Engineer: Which surface does this nanobody cover on its target, a Bacillaceae peptidase dimerization domain-containing protein?

Target: MQATFKFKGRSSHAAASPHLGRSALDAVELMNIVVNYMREHMIDEARVHYAITNSGGFSPNVVQAEAEVMYLIRAPKPSQVKELVERVVKIAKGAALMTET

Starting nanobody: QVKLEESGGGSVQTGGSLRLTCAASGRSFSLYTVGWFRQAPGKEREFVSGIDMLGDTAGYADSVKGRFTISRDNAKNTVDLQMNSLKPEDTAIYYCAADSRVTVSPSPSYWDYWGQGTQVTVSS

The two are predicted to dock like this:
Amino acid sequence: MQATFKFKGRSSHAAASPHLGRSALDAVELMNIVVNYMREHMIDEARVHYAITNSGGFSPNVVQAEAEVMYLIRAPKPSQVKELVERVVKIAKGAALMTET
Amino acid sequence: QVKLEESGGGSVQTGGSLRLTCAASGRSFSLYTVGWFRQAPGKEREFVSGIDMLGDTAGYADSVKGRFTISRDNAKNTVDLQMNSLKPEDTAIYYCAADSRVTVSPSPSYWDYWGQGTQVTVSS
């Protein structure tokens, strides 16, 4: 199963107005880290992989207003895929909450 | 790609009720945030209600709180909008929208997939 997760933040100049920014890329990075920890807590036959499809821009001094990650979630049975997807969605919601995105 | 089709629109008198249904074809709604928007003549498209992935959290515009209820049925691959206590001000074309954004957004520009719309008319 393929799933896309988009985050929307608030752009600002990172040095001049850091307190006004909310990085969508931070949300993607937190989501990916927690999913990597989830990998030690899945069945041996499960596969979870991702690609960052939008890192939010090319300027390191601009807070990323948008970011996107695409996940591939695989398991032998449809019910196992559904369970993994639900765990991944909860992780994504948590990342959005933590970063206010 | 997901394709969206609205149904359940029509004409009712003030105080009446309608139930709109958004059906997805070819794709599961469970991985989409789903929203309802409306557009009255001469106005911009405005947020009505939205429901997140898995259906844990629902949001409503202030003008419809307490009157409208959004619900998700993943087995039927549908999202419904129950509209009660309808007012003439609710007259508009109602659009279903879907997106892979993790949280519900009231901004129409954040939504990638849209239905064709269904007319709702509330007469005095």

Analyst: It covers the target's first strand, including Phe5 and Lys6, and a neighboring helix bearing Val89 and Lys93. Numbering is sequential along each chain, not by an antibody scheme. Every structure and outcome here is computed, and no affinity is measured.

Engineer: Take M53R+S100R+D112N. Binder Met53 contacts target Phe5, Val89 and Lys93; binder Ser100 touches target Thr4 and shares a backbone hydrogen bond with Lys6, which forms a salt bridge with binder Asp112.

Analyst: The variant is predicted to bind far more weakly, with no reliable pose. Adding positive charge and removing an acid plausibly suits these lysines poorly.

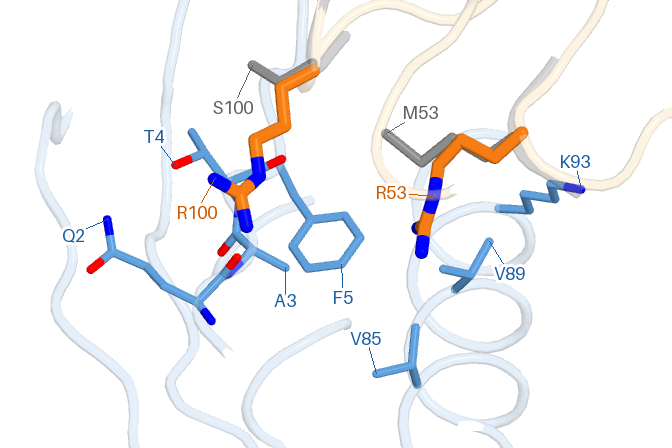
M53R and S100R overlaid on the earlier pose near target Thr4, Phe5 and Val89, with old side chains gray, new ones orange and target residues blue. The close-ups each come from a single predicted structure, whose polar contacts are dashed; the text follows the consensus of the predictions, so the two can differ.

Engineer: And D52E+D56V? Both CDR2 aspartates form salt bridges with target Lys93.

Analyst: Predicted binding is much weaker, and the placement is uncertain. Lengthening one acid and removing the other may disrupt their hold on the lysine.

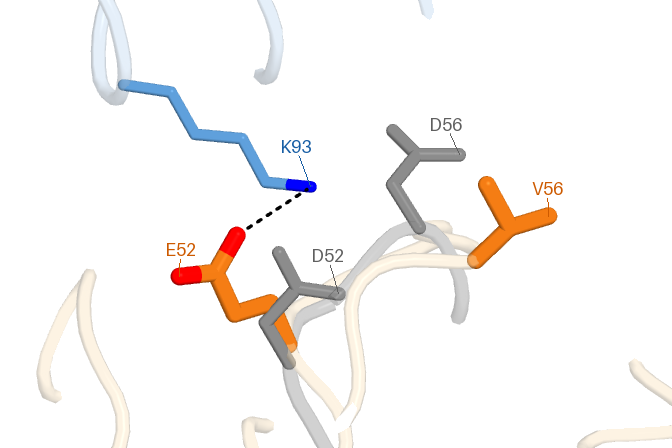
D52E and D56V beside target Lys93.

Engineer: S100G+D112S changes two CDR3 residues that engage target Lys6, through backbone and charge respectively.

Analyst: It is predicted to bind more weakly, without a dependable pose. Glycine might loosen the loop while serine gives up the charge, but their effects are inseparable.

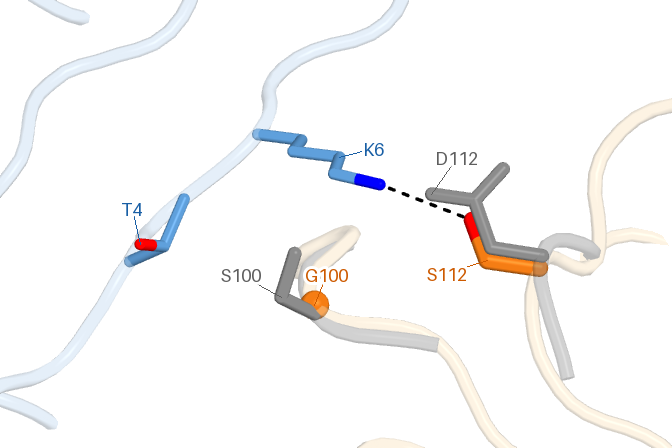
S100G and D112S near target Thr4 and Lys6.

Engineer: What about L31V, where the CDR1 leucine rests against target Met1 and Ala3?

Analyst: This variant is predicted to bind more tightly and becomes the incumbent, the best design so far. Valine keeps both contacts; binder Leu54 gains target Lys90, while binder Met53 loses its hydrogen bond to target Lys93. The shorter side chain may let the loops settle differently.

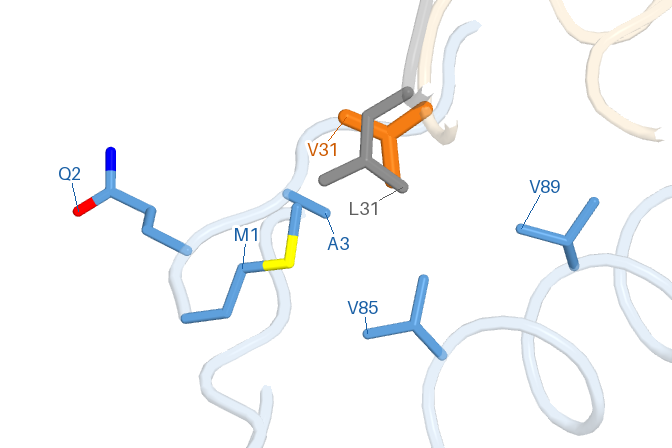
L31V near target Met1 and Ala3.

Engineer: V31L+D112N restores that leucine in place of the valine touching target Met1 and Ala3, and neutralizes an acid paired with target Lys6.

Analyst: The prediction is for much weaker binding. Leucine now lies against target Val85, asparagine only grazes Lys6, and binder Leu54 loses target Lys90. Undoing the valine probably contributes, possibly alongside the lost charge.

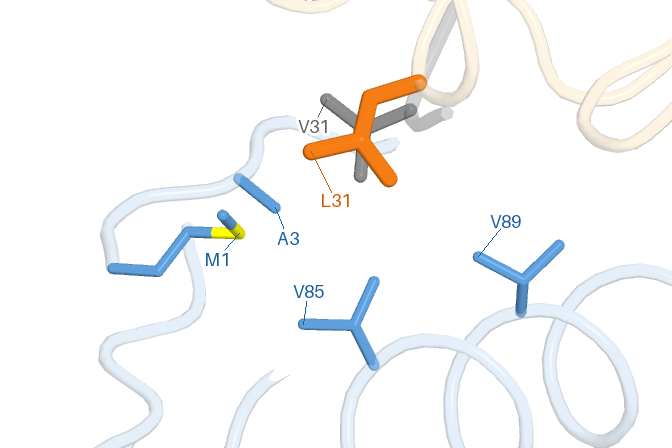
V31L near target Met1, Ala3 and Val85.

Engineer: In S30V+V31N, binder Ser30 starts out just brushing target Met1, Val85 and Val89, with binder Val31 against Met1 and Ala3.

Analyst: Predicted binding is about level, so the incumbent stays. Valine contacts target Val85; asparagine meets Ala3 and Phe5 and hydrogen-bonds to the Thr4 backbone. These gains may merely offset losing Met1.

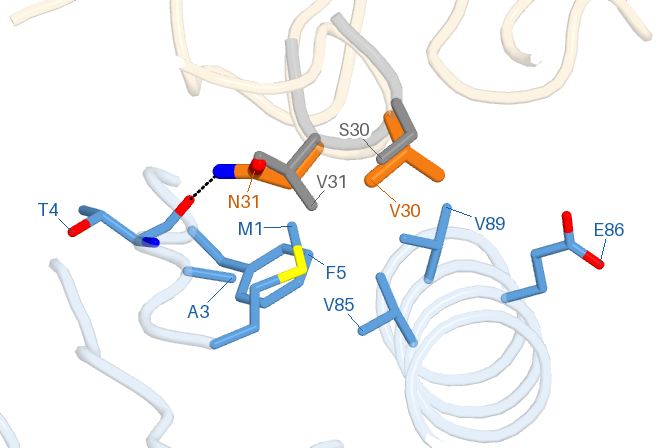
S30V and V31N near target Ala3, Thr4, Phe5 and Val85.

Engineer: L54V+D56M? Binder Leu54 lies on target Glu86, Val89 and Lys90, and binder Asp56 pairs with Lys93.

Analyst: This one is predicted to bind far more weakly and has no convincing pose. Valine has less reach and methionine no charge, so either could weaken the grip on the helix.

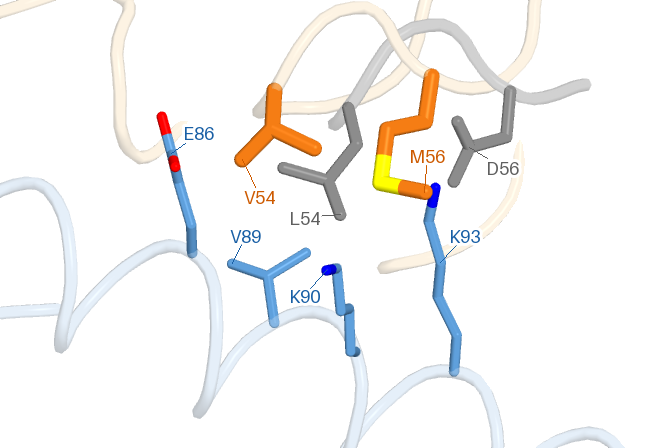
L54V and D56M near target Glu86, Val89, Lys90 and Lys93.

Engineer: Consider S28V+D99E. Binder Ser28 skims target Met1, and binder Asp99 forms a salt bridge with target Lys6.

Analyst: Binding is predicted to weaken. Neither new residue holds a consistent contact, so the longer acid may be poorly placed in this particular variant.

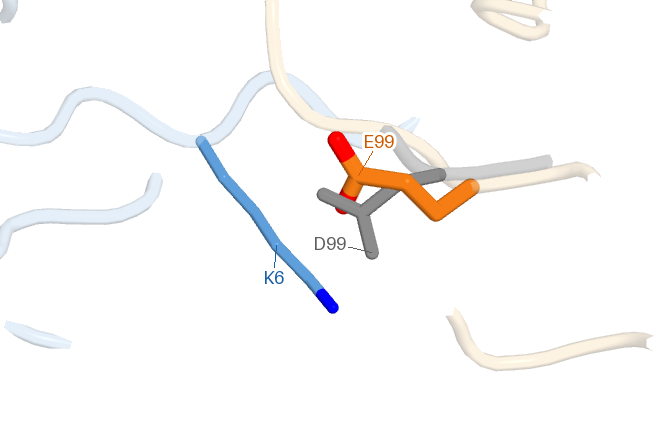
D99E beside target Lys6.

Engineer: How about R101L+Y110N in CDR3? The arginine lies against target Lys8, which the tyrosine scarcely reaches.

Analyst: The pair is predicted to bind more tightly and joins the incumbent. Both new residues contact Lys8, binder Asp99 adds packing against target Lys6, and binder Thr103 hydrogen-bonds to the backbone of target Thr101. Removing a positive charge beside lysines may help, though neither change is isolated.

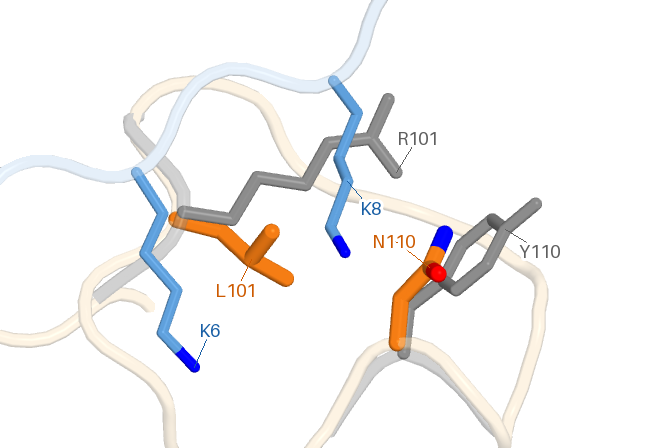
R101L and Y110N near target Lys6 and Lys8.

Engineer: D99E+S100H revisits the aspartate paired with target Lys6 and the serine touching target Thr4.

Analyst: Predicted binding is essentially unchanged, and the incumbent stands. Here glutamate keeps the salt bridge, so its fit seems to depend on its surroundings. Histidine retains the backbone bond and adds packing against Lys6, while binder Arg27 loses a hydrogen bond to target Gln2.

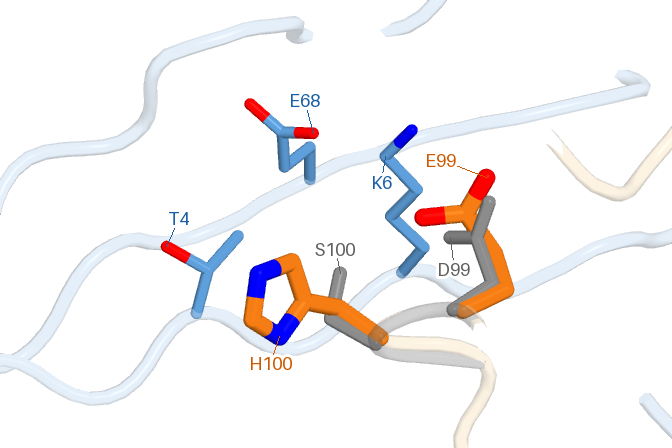
D99E and S100H near target Thr4, Lys6 and Glu68.

Engineer: L54Y+D56Q replaces the leucine spanning target Glu86, Val89, Lys90 and Lys93, and an aspartate paired with Lys93.

Analyst: Much weaker binding is predicted, with no trustworthy pose. Tyrosine may crowd the helix, and glutamine cannot supply the negative charge.

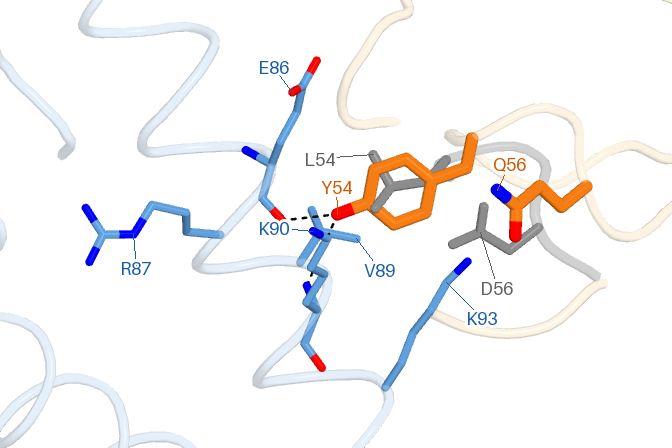
L54Y and D56Q near target Glu86, Val89, Lys90 and Lys93.

Engineer: D99Q+S100A+D112E alters both acids paired with target Lys6, plus the serine against target Thr4.

Analyst: The variant is predicted to bind more weakly. Alanine keeps the backbone bond and glutamate the salt bridge, but glutamine makes no lasting contact, and binder Thr103 loses its hydrogen bond. Binder Leu101 and Asn110 gain contacts along the strand, apparently too little to compensate.

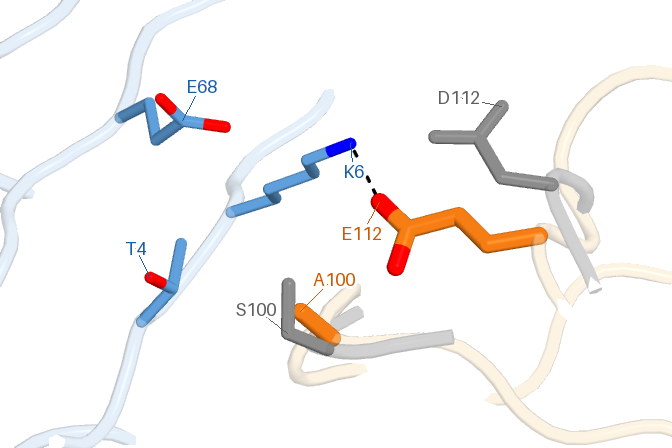
S100A and D112E near target Thr4, Lys6 and Glu68.

Engineer: And M53Y+S100I? The methionine sits on target Phe5 and Val89; the serine touches Thr4 and bonds to the Lys6 backbone.

Analyst: Predicted binding falls sharply, and no clear pose emerges. A rigid ring may not fit where flexible methionine does, or branched isoleucine may disturb the backbone pairing.

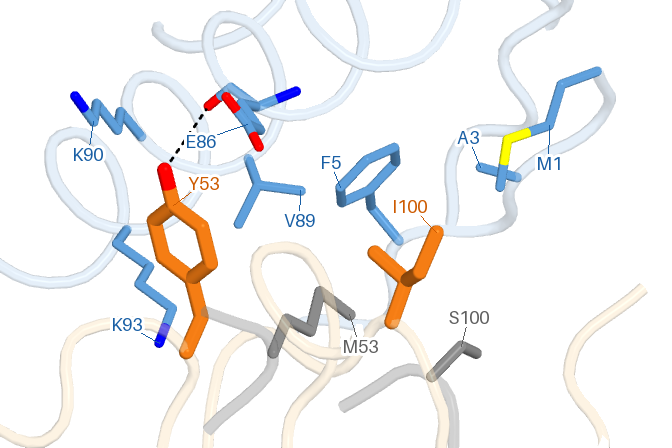
M53Y and S100I near target Phe5 and Val89.

Engineer: Take S30F+L101I+D112G. Binder Ser30 hardly touches target Met1, binder Leu101 contacts target Lys8, and binder Asp112 pairs with target Lys6.

Analyst: It is predicted to bind more tightly, so all three changes enter the incumbent. Phenylalanine spreads across target Met1, Lys82, Val85 and Glu86, isoleucine keeps Lys8, and glycine has no stable contact. The ring's broad packing may outweigh the lost salt bridge, though credit belongs to the combination.

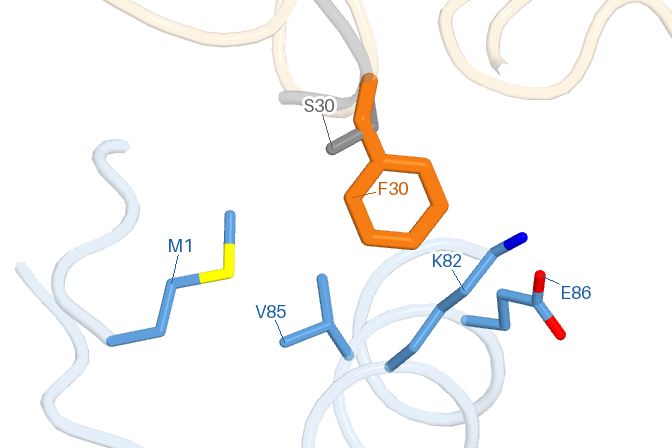
S30F near target Met1, Lys82, Val85 and Glu86.

Engineer: D52G+I101Y changes an aspartate that both touches and pairs with target Lys93, and the isoleucine on target Lys8.

Analyst: Weaker binding is predicted. Tyrosine contacts target Lys6, Phe7 and Lys8 and hydrogen-bonds to Glu66, but glycine loses Lys93, and binder Asp99 and Asn110 lose packing. The missing salt bridge is one plausible cause.

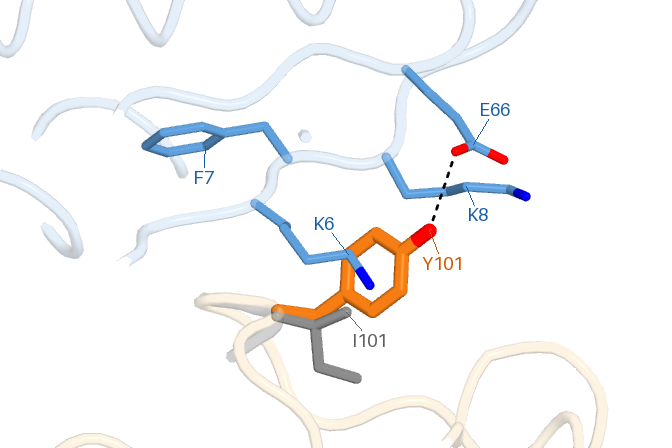
I101Y near target Lys6, Phe7, Lys8 and Glu66.

Engineer: What does D56E do alone, given that aspartate's salt bridge to target Lys93?

Analyst: It is predicted to bind about as tightly, leaving the incumbent in place. Glutamate preserves the bridge, suggesting that charge matters more than length here.

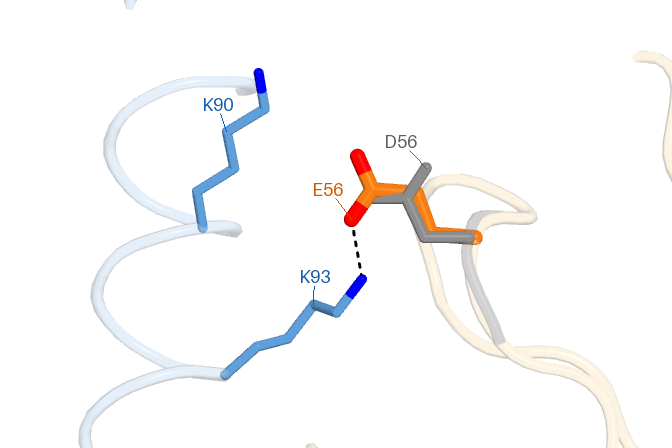
D56E near target Lys90 and Lys93.

Engineer: And D52H, at the other aspartate paired with target Lys93?

Analyst: That variant is predicted to bind more weakly. Histidine still touches the lysine but forms no salt bridge, so packing alone seems a poor substitute for the acid.

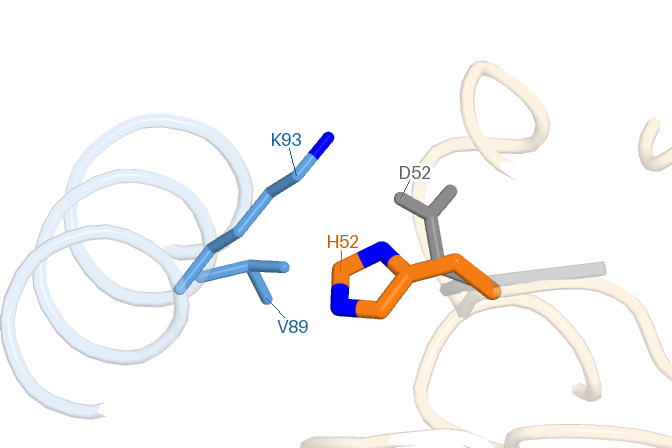
D52H near target Val89 and Lys93.

Engineer: D99P replaces the aspartate that lies against target Lys6 and pairs with its charge.

Analyst: Predicted binding is far weaker, with no credible pose. With binder Asp112 already gone, proline removes the remaining salt bridge to Lys6 and may also distort CDR3.

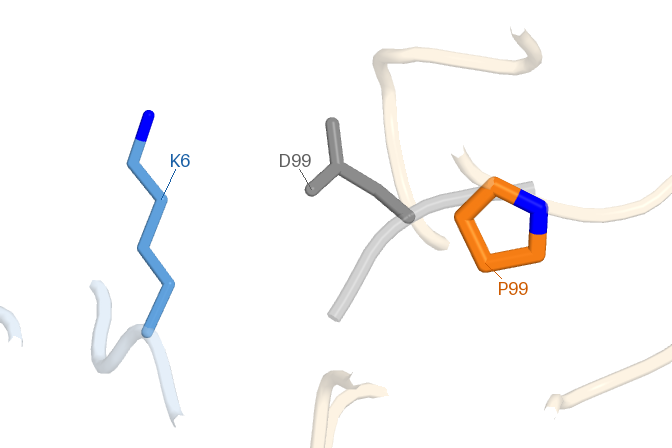
D99P beside target Lys6.

Engineer: Which design comes out best overall?

Analyst: The one carrying S30F+L31V+R101I+Y110N+D112G. It has a confidently modelled interface and is predicted to bind far more tightly than the start.

Final nanobody: QVKLEESGGGSVQTGGSLRLTCAASGRSFFVYTVGWFRQAPGKEREFVSGIDMLGDTAGYADSVKGRFTISRDNAKNTVDLQMNSLKPEDTAIYYCAADSIVTVSPSPSNWGYWGQGTQVTVSS

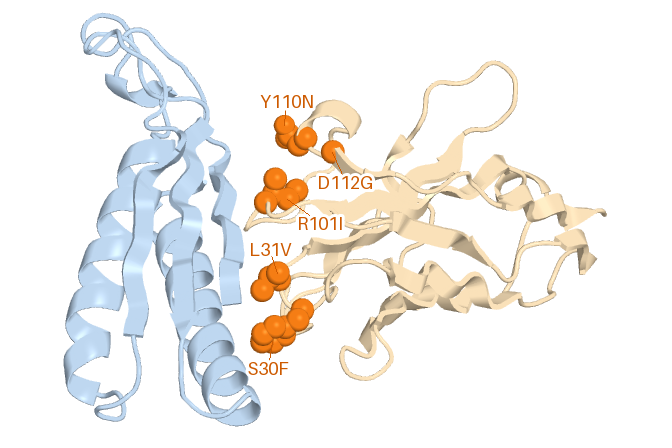
The whole final complex, with the target pale blue, the binder pale orange and side chains differing from the start as orange spheres.

Engineer: So what does this target want from a binder?

Analyst: The predictions favor acids facing its lysines: binder Asp52 and either acid at 56 for target Lys93, and binder Asp99 for target Lys6, with glutamate there tolerated only in some surroundings. The acid at binder position 112 can go, at least alongside the accompanying changes.

They also favor nonpolar packing on the strand and helix, from binder Phe30, a compact Val31, Met53 and Leu54. Binder Ser100 and Val102 pair with the target Lys6 backbone, and Val102, never varied, also contacts target Phe5, Phe7, Ala92 and Lys93. Beside target Lys8, uncharged residues at binder positions 101 and 110 are favored together.

Avoid removing the acids at binder positions 52, 56 or 99. Be wary too of added arginines, and of replacing binder Met53 or Leu54, although that evidence comes only from combined changes.